# Side-chain choices in a nanobody against RmoA

The target is the bacterial protein RmoA: MAETVYQARRRFYLLRFRRSRNPDTLEKMYESMRDRGQVPPEDTAAFEAAADHRRAELASGRIWDKIPPHVWQYVK

The starting nanobody, numbered sequentially along its chain: QLQLVESGGGLVQAGGSLRLSCTASGSLWSWGWFRQGPGKEREFVAVILIGSGKKNYVDSVKGRFTISRDNAKNTLYLQMNSLKSEDTAVYYCAAISRSSSTYMYWGKGTRVTVSS

This is the structural model for those sequences.
Amino acid sequence: MAETVYQARRRFYLLRFRRSRNPDTLEKMYESMRDRGQVPPEDTAAFEAAADHRRAELASGRIWDKIPPHVWQYVK
Amino acid sequence: QLQLVESGGGLVQAGGSLRLSCTASGSLWSWGWFRQGPGKEREFVAVILIGSGKKNYVDSVKGRFTISRDNAKNTLYLQMNSLKSEDTAVYYCAAISRSSSTYMYWGKGTRVTVSS
């Protein structure tokens, strides 16, 4: 199956966020991209989903393809 | 198994208004509208993020279209004012569920025709 545009943009943002190693660095990266106009309106959902995914990864100390439901309780 | 059902499309004169609705069958994280005009690729129109309430729009509809939701009815709206012939399209509701944010779910669409 061909990857959808949404899936490709989500992965693009997630790979960028995976450069962060702690929540403070992640949030600074997120704010920088948002505030410097690096997220076109059509990418809004992909950008936010990728940030939340990385928040869950950092909160659990693991990389995940799919965040387990119980991990979401650790994300502020 | 997220289902999206659109309604509210129809024929309207330029300068007129329509309100589209989309009812969802589950818990959502992100919700929005796309459209596909005759002979064109599907394009983004508007999005609302459920948690933050943040909204974004394609530039061509800013000031004319408003996205909103009714949480009690699990229903998304698109208020379309000052309609132009170039707004003629099939409008699709699209959403991302909280449990599966790698996949975007789509409705079947509702047709909007703007006559001049």

All structures and changes in binding described here are predictions, not measurements.

## 1. W29->F

The starting design is the first template, the best design so far. Its W29 lies against target A45, E48, A49 and D52 and hydrogen-bonds to D52. Phenylalanine is predicted to improve binding, and this candidate becomes the template. F29 keeps only the contacts with E48 and A49, which suggests that the bulky indole costs more than its hydrogen bond returns.

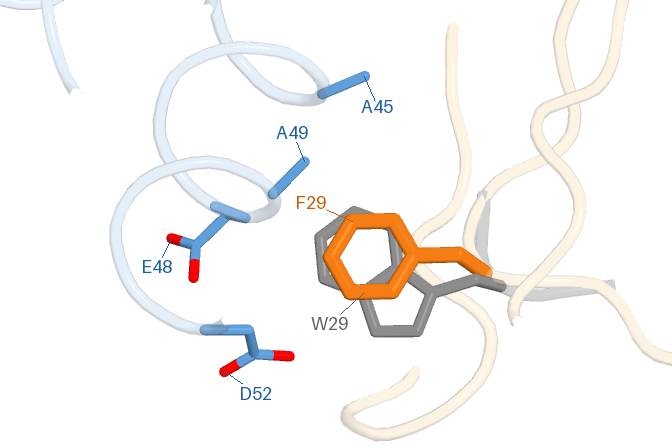
W29->F beside target A45, E48, A49 and D52, with the old side chain gray, the new one orange and target residues blue. Throughout, dashed lines are the polar contacts of just the one model drawn; some don't hold up in repeat predictions, and the text doesn't count them.

## 2. K54->R + M104->R

Binder K54 has no steady partner, while M104 rests against target Y6. Predicted binding is far weaker, and the template stands. No reliable complex emerges. A charge replacing methionine's nonpolar contact with the ring may be responsible, but the mutations are not separated.

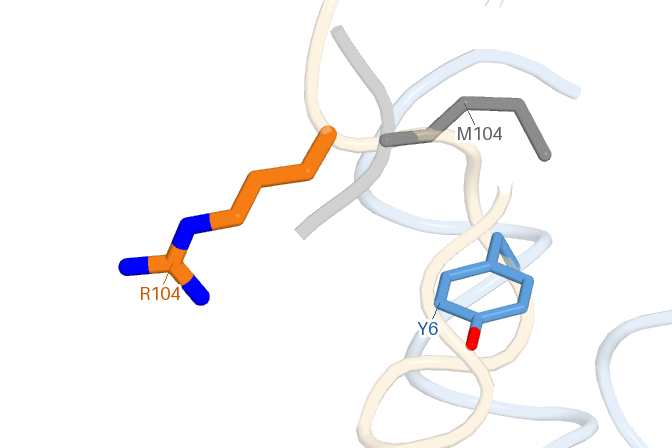
M104->R near target Y6, superimposed on the template's pose.

## 3. T102->D + M104->R

Binder T102 makes a backbone hydrogen bond to target Q7, and M104 touches Y6. The pair is predicted to be strongly deleterious and is dropped. Again the binder cannot be placed with confidence. The recurrence casts suspicion on M104->R without isolating it.

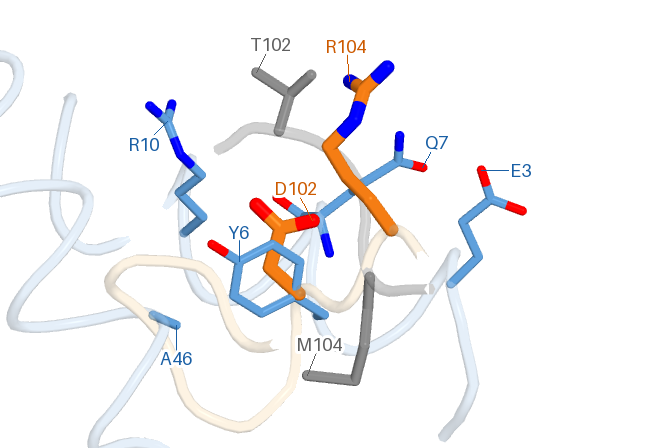
T102->D + M104->R on the template's pose, with target E3, Y6, Q7, R10 and A46.

## 4. R98->M + S101->I

Binder R98 forms a salt bridge with target D52. S101 makes backbone hydrogen bonds to target Y6 and R10 and a further hydrogen bond to R10. This candidate scores far below the template, and its binding geometry is uncertain. Both mutations replace a polar group with a nonpolar one, so either could account for the loss.

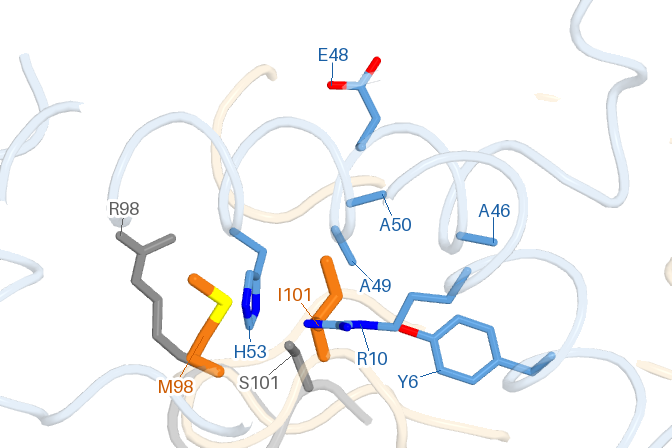
R98->M + S101->I on the template's pose, with target Y6, R10, A46, E48, A49, A50 and H53.

## 5. N56->R + R98->Y

Binder N56 touches target P41 and hydrogen-bonds to T44, while R98 pairs with D52. Together the mutations are predicted to impair binding severely, leaving no dependable pose. Tyrosine cannot form the salt bridge, and arginine may be too long for the asparagine's place, though their shares are unknown.

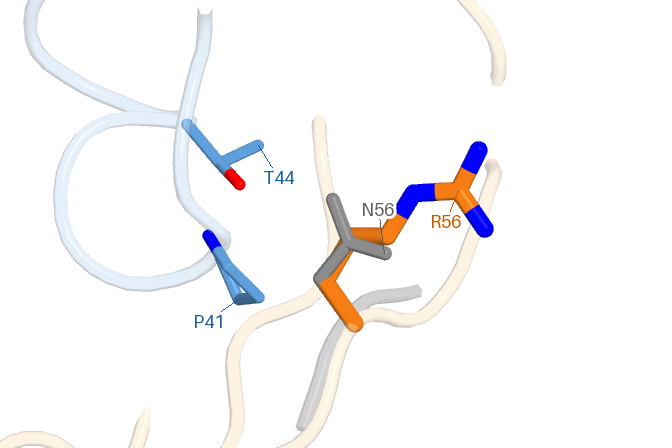
N56->R near target P41 and T44, overlaid on the template's pose.

## 6. V47->P + L49->K

Binder V47 and L49 both lie against target T44, and L49 also meets E48. The candidate is expected to be a much weaker binder. There is no trustworthy structure to inspect, but proline could distort the framework strand, or lysine could bury a charge in a closely packed spot.

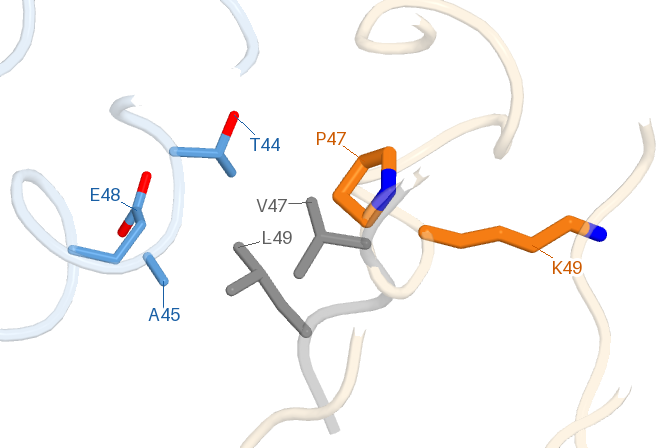
V47->P + L49->K on the template's pose, with target T44, A45 and E48.

## 7. W31->M

Binder W31 makes no steady contact with the target. Methionine is predicted to be beneficial and joins F29 in the template. M31 has no steady target contact either, so the contacts do not explain the gain.

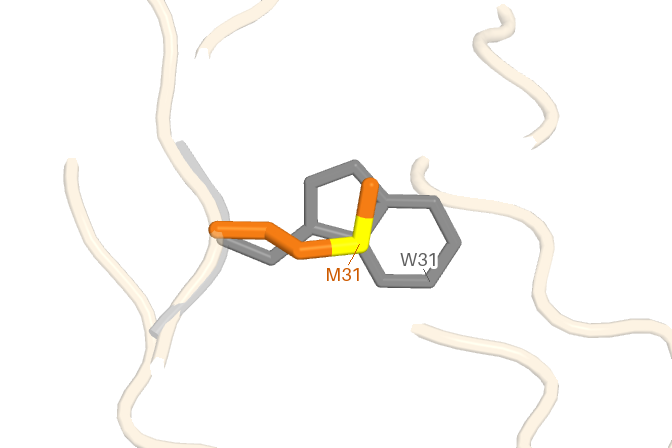
W31->M, with no target residue near enough to draw.

## 8. I96->E

Binder I96 sits against target Y6. With glutamate, predicted binding is much weaker, and isoleucine stays. E96 still touches Y6, hydrogen-bonds to it and forms a salt bridge with target R10. Elsewhere, binder N56 gains packing against target T44 as L49 loses it, and S101 loses its backbone bond to Y6. The new polar contacts probably fail to repay these losses and the cost of stripping water from a carboxylate.

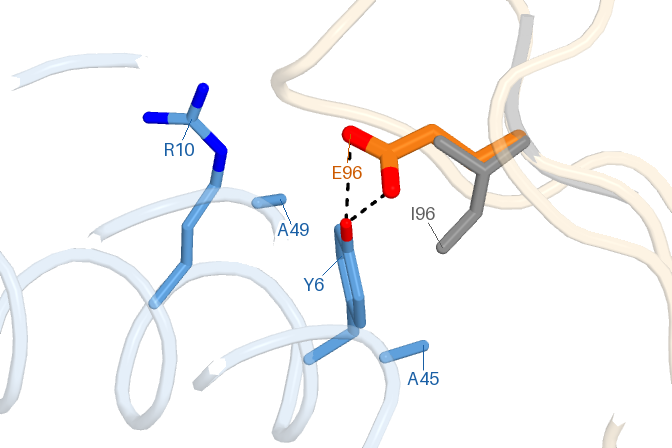
I96->E among target Y6, R10, A45 and A49.

## 9. N56->W

Binder N56 contacts target P41 and hydrogen-bonds to T44. Tryptophan is predicted to impair binding and is not kept. W56 leans on T44 but gives up both original interactions, and binder L49 loses touch with T44. Binder F29 gains contact with target D52, and R98 with D52 and W72, apparently without compensating. A small polar side chain seems to suit this site better.

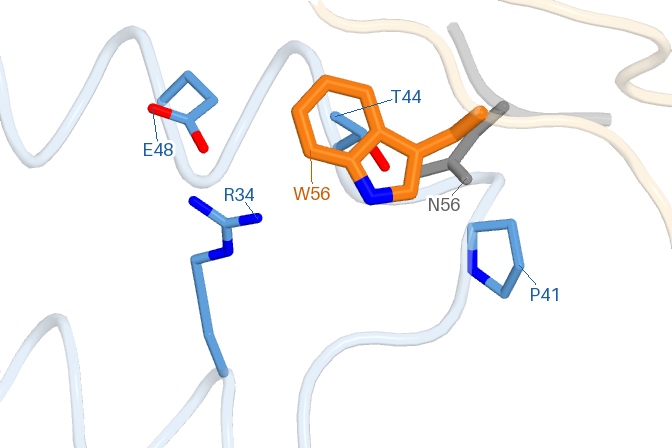
N56->W with target R34, P41, T44 and E48.

## 10. S30->G + T102->W

In the current template, binder S30 only grazes target A45, and T102 lightly brushes Y6, Q7 and R10. The candidate scores far below the template and yields no convincing complex. Glycine may loosen its loop, or tryptophan may crowd the target helix; neither is tested alone.

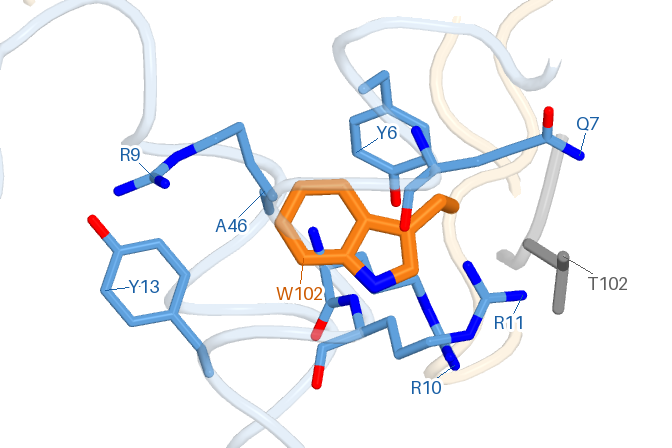
T102->W on the template's pose, with target Y6, Q7, R9, R10, R11, Y13 and A46.

## 11. S101->T

Binder S101 is hydrogen-bonded to target Y6 and R10. The mutation is predicted to be strongly deleterious, so serine remains. T101 rests against R10 with none of those bonds, and added contacts from binder L49, N56 and R98 to target A45, T44 and D52, respectively, do not rescue it. Branching at the beta carbon probably disturbs the close approach that the bonds require, which would also fit the isoleucine of candidate 4.

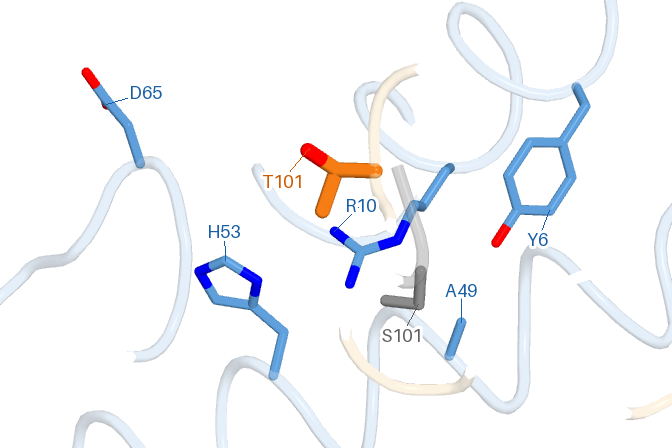
S101->T with target Y6, R10, A49, H53 and D65.

## 12. L28->P + K54->R

Binder L28 has no steady target contact, and K54 only just reaches target E48. Predicted binding is stronger, and both mutations enter the template. P28 also lacks a steady partner, whereas R54 lies against target R34 and forms a salt bridge with E48. Binder F29 gains contact with target D52, while R98 pairs with D52 and touches W72.

The R54 salt bridge is a plausible cause, although proline may help by stiffening its loop. The result also points further toward M104->R as the liability in candidate 2.

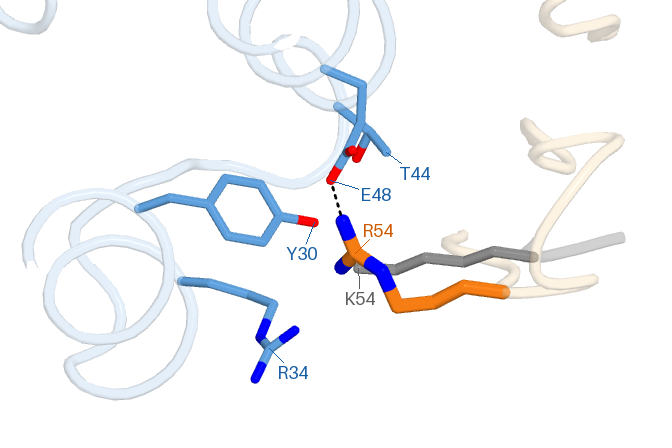
K54->R with target Y30, R34, T44 and E48.

## 13. L49->D

Binder L49 lies against target T44 and E48. The aspartate candidate is expected to be a weaker binder and is set aside. D49 loses T44 and brings its negative charge close to E48, so repulsion is a likely cause.

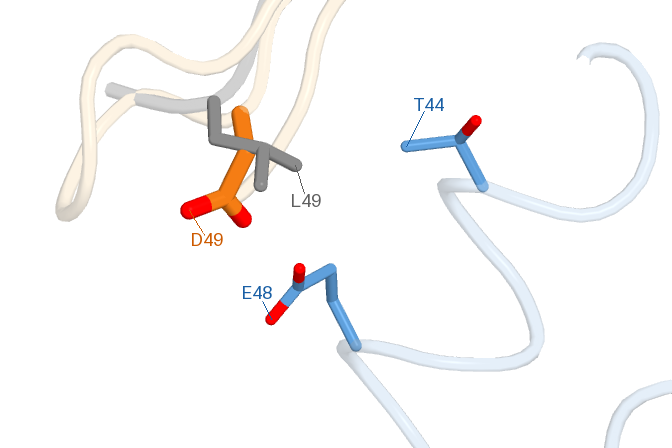
L49->D beside target T44 and E48.

## 14. L49->F

The same binder leucine, touching target T44 and E48, now becomes phenylalanine. This is predicted to impair binding greatly, and the template is unchanged. F49 keeps both contacts and adds target A45, while binder N56 gains packing against T44. No lost contact explains the result, though the rigid ring may fit poorly where leucine sits comfortably.

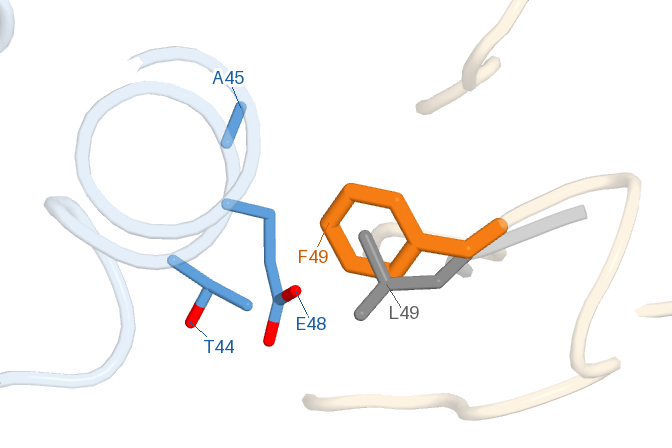
L49->F beside target T44, A45 and E48.

## 15. R98->F

Binder R98 pairs with target D52 and rests against W72. Predicted binding is far weaker with phenylalanine, and no reliable pose remains. This single mutation isolates position 98 and agrees with candidates 4 and 5. Every replacement tried is uncharged, which suggests that the positive charge facing D52 matters.

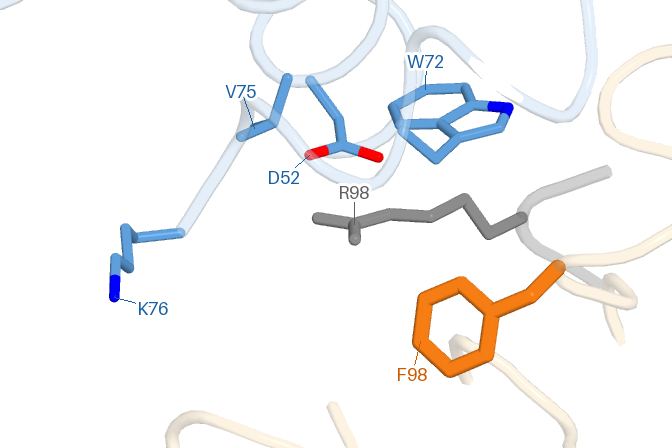
R98->F on the template's pose, with target D52, W72, V75 and K76.

## 16. F29->N

Binder F29 touches target E48, A49 and D52. Asparagine is predicted to be roughly neutral, and the template keeps phenylalanine. N29 makes only glancing contact with D52. The ring's packing therefore seems to contribute little, and the gain in candidate 1 more likely comes from removing tryptophan.

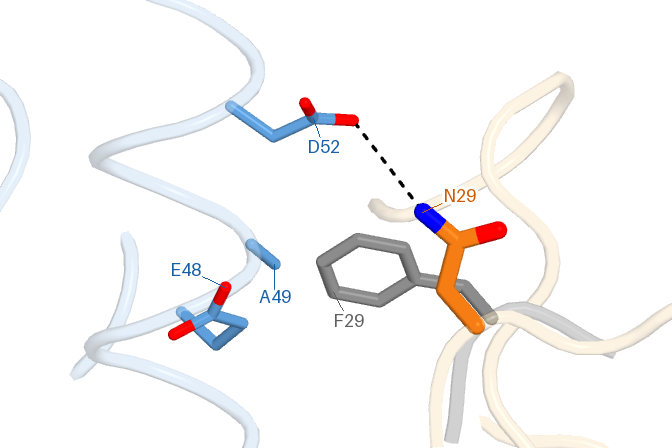
F29->N with target E48, A49 and D52.

## The final design

The best design overall is candidate 12, which carries L28->P + W29->F + W31->M + K54->R and is expected to be a far stronger binder than the start. Its interface is predicted with confidence.

Its sequence: QLQLVESGGGLVQAGGSLRLSCTASGSPFSMGWFRQGPGKEREFVAVILIGSGRKNYVDSVKGRFTISRDNAKNTLYLQMNSLKSEDTAVYYCAAISRSSSTYMYWGKGTRVTVSS

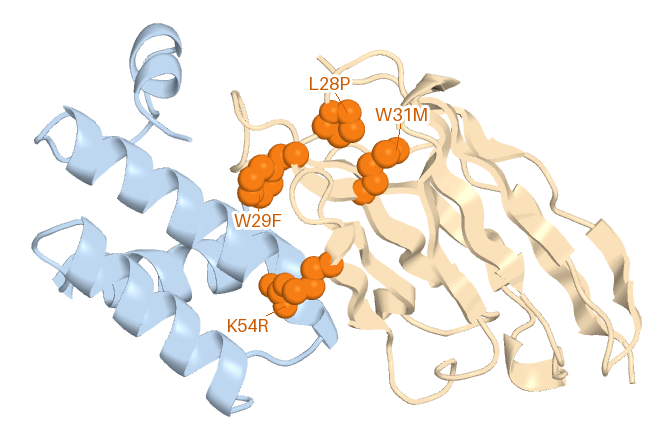
The final complex, with the target pale blue, the binder pale orange and side chains that differ from the start as orange spheres.

## What RmoA wants from a binder

The predictions favor arginines facing the target's acidic helix: binder R98 against D52 and, less certainly, R54 against E48. Around target Y6 they favor nonpolar side chains, I96 and probably M104. Beside them, a small, unbranched S101 hydrogen-bonds to target Y6 and R10, and T102 adds a backbone bond to Q7.

Along target P41 to E48, the preference is for a medium aliphatic side chain at binder position 49 and a small polar one at 56. Binder F44 and V47 complete this patch, although neither is varied alone. Position 29 accepts phenylalanine or asparagine, and position 31 does better with methionine than tryptophan.

The predictions disfavor carboxylates at binder positions 49 and 96, aromatic rings at 49 and 56, branching at 101 and loss of the arginine at 98. They also warn against judging a mutation by its added contacts, since several candidates gain contacts and still score below the template.